Scientist: The surface this minibinder covers is mostly beta strands and their adjoining loops, on the bacterial large ribosomal subunit protein uL18.

The target sequence is: MNTRFDLRQKRKARVRAKVTGTAARPRMSVFRSNQGLLVQLIDDTKGVTMAAATVKGKNKAAGKTLGAAIAELAKKRGIKIAVFDRSGYRFHGAVKEIADAAREGGLKI

The starting binder, 87 residues long, is: SPEEEEMKAILEFGFNLLLESTEKFKRFMVQEQRPRLKHLGNSEKEIDEKIRRLHRGMFEKKREMKRNGGKKPSADELYEMYKKAFQ

How do they meet?

Colleague: The binder lays its first two helices across that surface. All structures and binding effects here are computed, and would take experiments to confirm.

Scientist: What does F13R do, in the binder's first helix?

Colleague: Predicted binding is greatly reduced. The phenylalanine rests against target F31, S33, L38 and T54, whereas the arginine mutant cannot be placed reliably. A charge probably fits poorly in this partly hydrophobic patch. The start remains the running best.

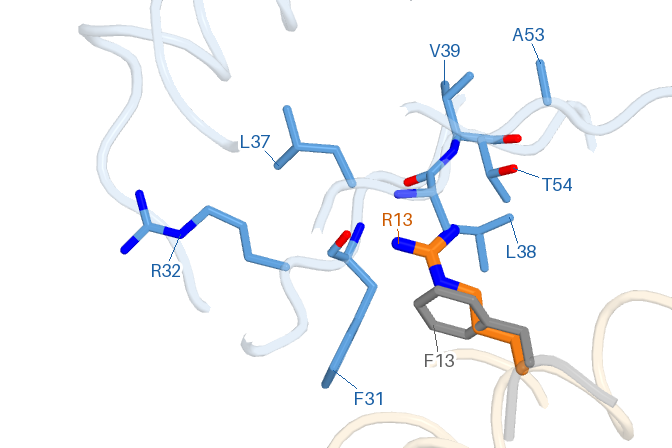
F13R is overlaid on the earlier pose near target F31, L38 and T54, with the old side chain gray, the new one orange and target residues blue. Each close-up shows one of several predicted models, with close polar atoms joined by dashes; only those that persist from model to model count as bonds in the text.

Scientist: And K24R, in the second helix?

Colleague: That mutant is predicted to bind far better and becomes the running best. Lysine hydrogen-bonds to target N34, while arginine bonds to the backbone of target R32, perhaps because its guanidinium group reaches farther. The binder also shifts: its E6, F13 and E20 gain contacts with target M50, G36 and S33 respectively, while some others lapse, including binder R36's bond to target Q40.

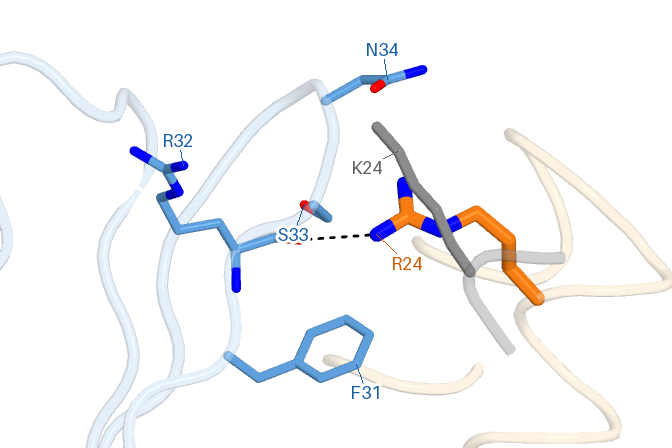
K24R is shown beside target F31, R32, S33 and N34.

Scientist: With R24 in place, how does F28L fare?

Colleague: It is expected to hurt. Both side chains reach target F31 and L38 from the second helix, but with leucine, binder F13 loses target T54 and binder L17 trades target F31 for S33. The smaller side chain may support the surrounding packing less well.

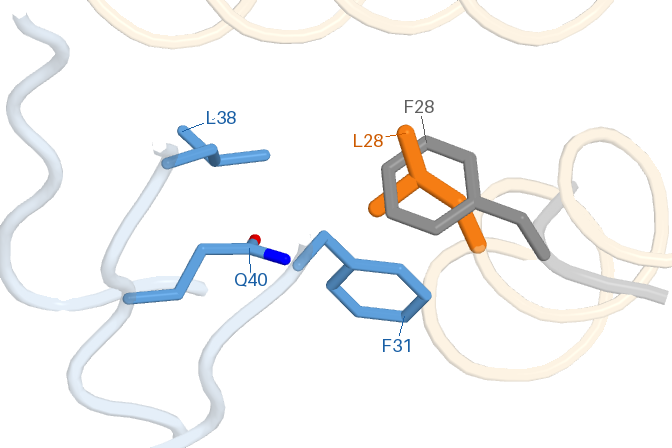
F28L appears near target F31, L38 and Q40, with the old binder overlaid on the new pose.

Scientist: What about F13R on this running best?

Colleague: It is predicted to bind far worse. The ring here touches target G36 and L37 as well as F31, S33, L38 and T54, and with arginine no dependable arrangement emerges. Binder R24 apparently cannot compensate.

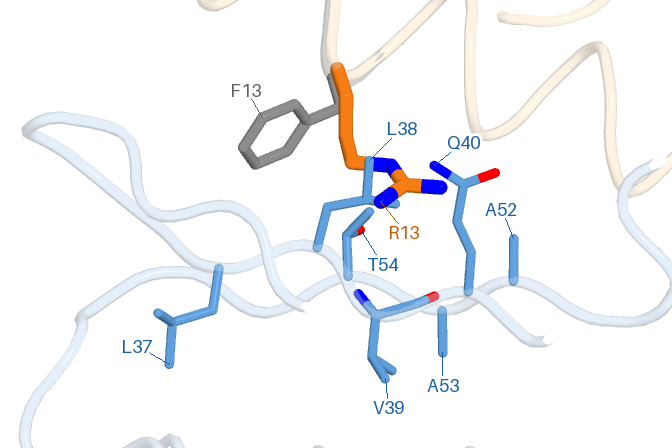
F13R is superimposed on the earlier pose, near target L37, L38 and T54.

Scientist: Suppose the mutation is R24N?

Colleague: Predicted binding is sharply reduced. The bond to the target's R32 backbone disappears, asparagine only grazes target F31 and N34, and the binder moves. Asparagine can donate hydrogen bonds, but is probably too short to span this gap.

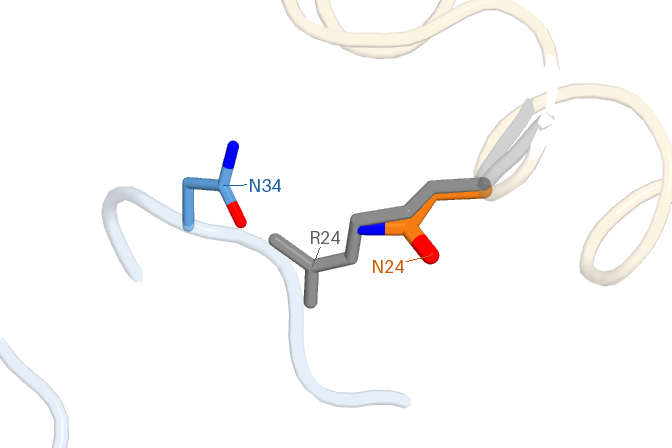
R24N is drawn beside target N34, with the old binder placed on the new pose.

Scientist: How does an acidic side chain behave, with F13E?

Colleague: It is expected to hurt badly. Phenylalanine covers the patch around target F31 and L38, while the glutamate mutant has no trustworthy placement. Since both charges fare poorly, the likely problem is losing the ring and burying a polar group.

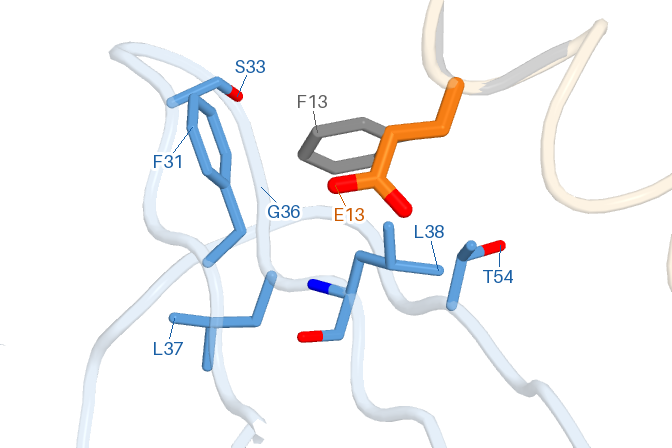
F13E is laid onto the earlier pose among target F31, S33, L38 and T54.

Scientist: What happens with P35H, in the second helix?

Colleague: Predicted binding is reduced. Proline only brushes target G47, whereas histidine lies against target K18 and hydrogen-bonds to D44. However, the binder shifts, and its F13 loses target G36 and T54. The new contacts may cost more elsewhere than they supply.

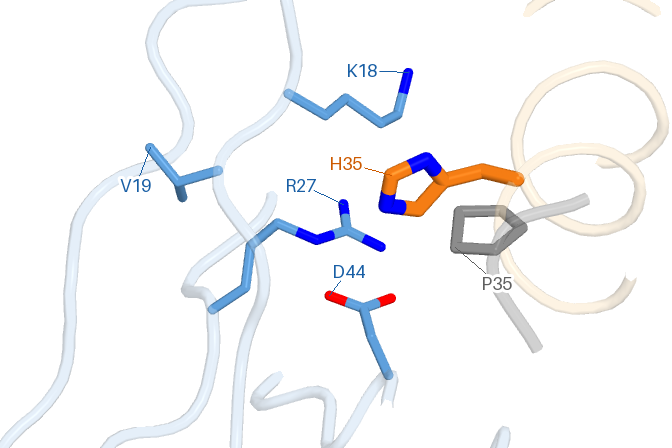
P35H is shown near target K18, R27 and D44, with the old binder overlaid on the new pose.

Scientist: And F28M?

Colleague: This mutant is predicted to bind much worse. Methionine keeps the contact with target F31 but loses L38. The pose changes, separating binder F13 from target T54 and binder L17 from target F31. A flexible chain seems a poor substitute for a broad, rigid ring.

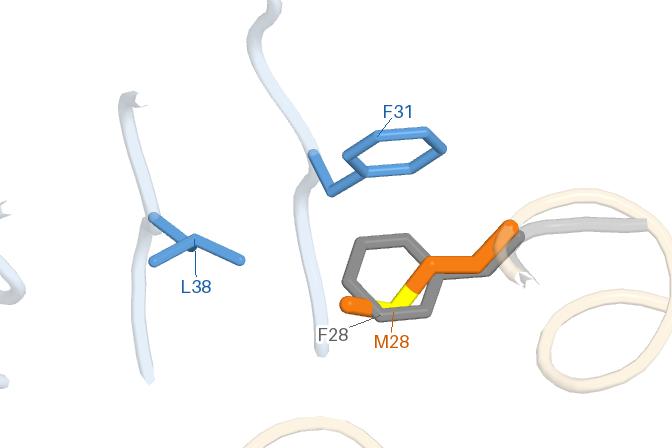
F28M appears with target F31 and L38, the old binder superimposed on the new pose.

Scientist: What does E32Q do, a turn farther along that helix?

Colleague: Predicted binding is improved, so it joins K24R in the running best. Both glutamate and glutamine hydrogen-bond to target Q40, and binder A9 now meets target A52. A neutral amide may keep the bond while paying less to shed its surrounding water.

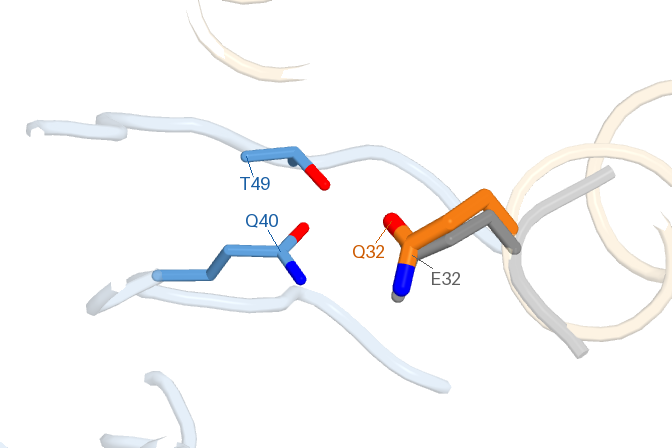
E32Q is shown with target Q40 and T49.

Scientist: How about A9G, in the first helix?

Colleague: It is expected to hurt considerably. Alanine's methyl group sits against target A52, and glycine makes no lasting contact. Binder E6 also loses target T49 and M50, and binder E20 its bond to target S33. Glycine may loosen the helix besides leaving a gap.

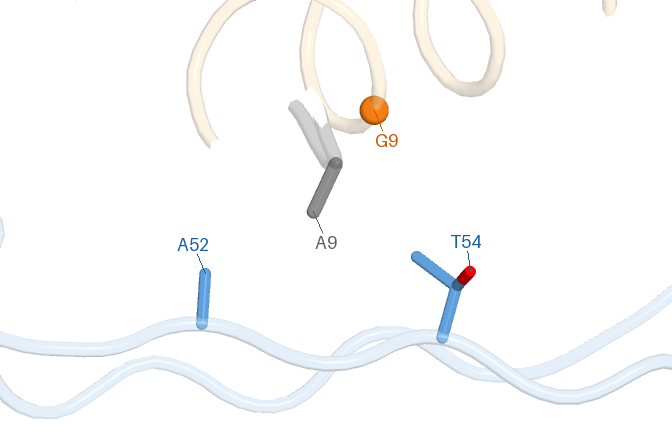
A9G is drawn next to target A52 and T54.

Scientist: What if R24K restores lysine, now alongside Q32?

Colleague: Predicted binding is strongly reduced. Lysine gives up the bond to the target's R32 backbone and only skims N34. The charge is the same, which suggests that arginine's reach and bonding geometry are what count.

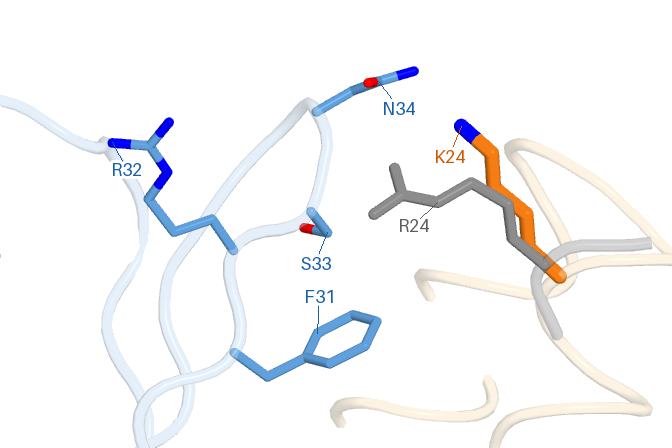
R24K appears beside target R32, S33 and N34.

Scientist: And F13Q, which carries no charge?

Colleague: It is predicted to bind far worse. The ring's fit against target F31, L38 and their neighbours gives way to a complex too uncertain to describe. Charge alone therefore seems unable to explain this position, which probably needs a large nonpolar surface.

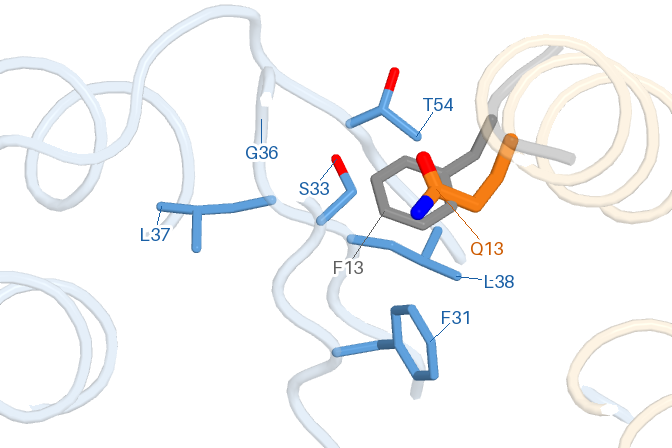
F13Q is overlaid on the earlier pose near target F31, G36, L38 and T54.

Scientist: What comes of H39N, late in the second helix?

Colleague: Predicted binding is essentially unchanged, and the running best keeps histidine. Both residues touch target K46, and asparagine adds a hydrogen bond to its backbone. That bond may merely replace one to water.

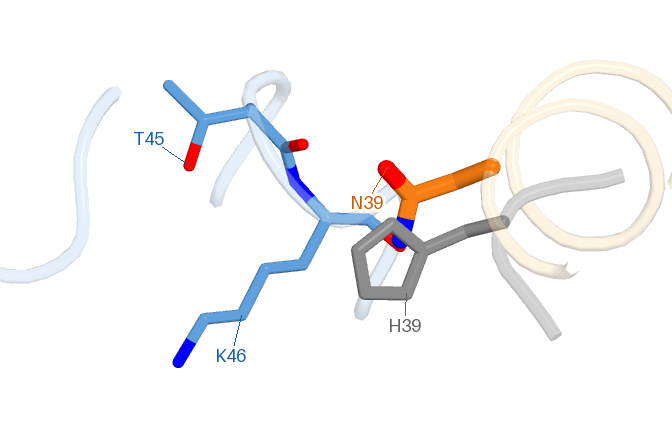
H39N is shown with target T45 and K46.

Scientist: Back in the first helix, what about E6N?

Colleague: It is expected to help, and is carried into the running best. Glutamate lies along target T49 through A52 and forms a salt bridge with target R77. Asparagine hydrogen-bonds to R77 and to the backbone of target T49, M50 and A52. Its amide both donates and accepts hydrogen bonds, which plausibly suits an exposed strand backbone.

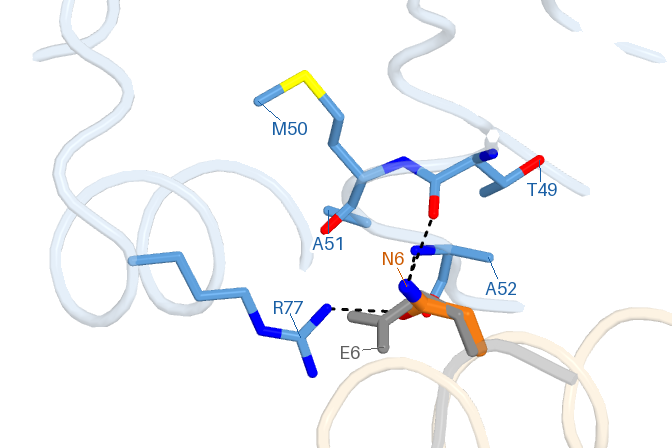
E6N is drawn with target T49, M50, A51, A52 and R77.

Scientist: How does Q32N compare with that?

Colleague: It is predicted to bind about equally well, so glutamine stays. The shorter amide still hydrogen-bonds to target Q40, suggesting that either length serves.

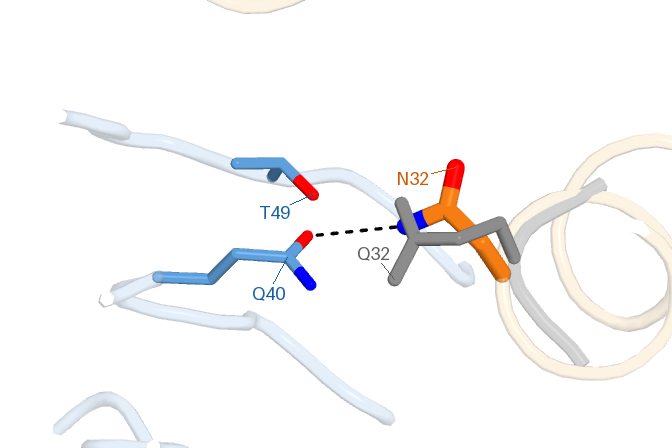
Q32N appears near target Q40 and T49.

Scientist: And H39Y?

Colleague: It leaves predicted binding roughly unchanged and is not kept. Tyrosine leans on target K46 as histidine does. Binder R36 gains a bond to that lysine's backbone, with no clear benefit.

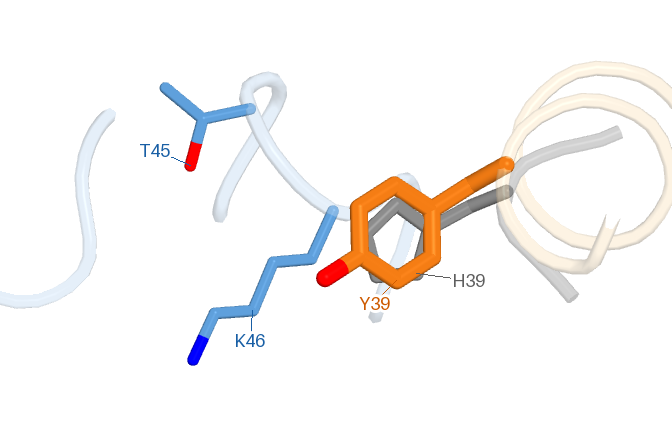
H39Y is shown beside target T45 and K46.

Scientist: Which design is best overall?

Colleague: The one carrying E6N, K24R and E32Q. It is predicted to bind far better than the start, with a confidently modelled interface.

Its sequence is: SPEEENMKAILEFGFNLLLESTERFKRFMVQQQRPRLKHLGNSEKEIDEKIRRLHRGMFEKKREMKRNGGKKPSADELYEMYKKAFQ

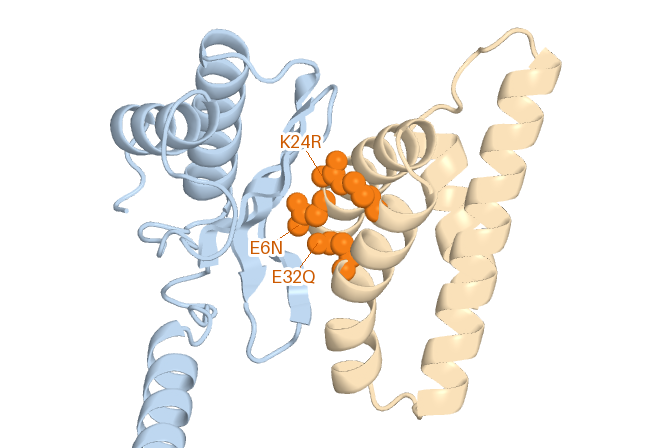
The whole final complex shows the target in pale blue and the binder in pale orange, with the side chains changed by E6N, K24R and E32Q as orange spheres.

Scientist: So what does this target want from a binder?

Colleague: The predictions favor phenylalanines at binder positions 13 and 28, covering target F31 and L38. Around them, they favor arginine at binder position 24 to reach the target's R32 backbone, asparagine at 6 to bond along the target's T49 to A52 strand, a neutral amide at 32 facing target Q40, and alanine over glycine at 9 against target A52. Binder position 39 accepts histidine, asparagine or tyrosine alike.

They argue against charged or polar residues at binder position 13, leucine and especially methionine at 28, lysine or asparagine at 24, and histidine at 35. An added contact is not automatically a predicted gain, particularly when it comes with disturbed packing around the binder's aromatic rings.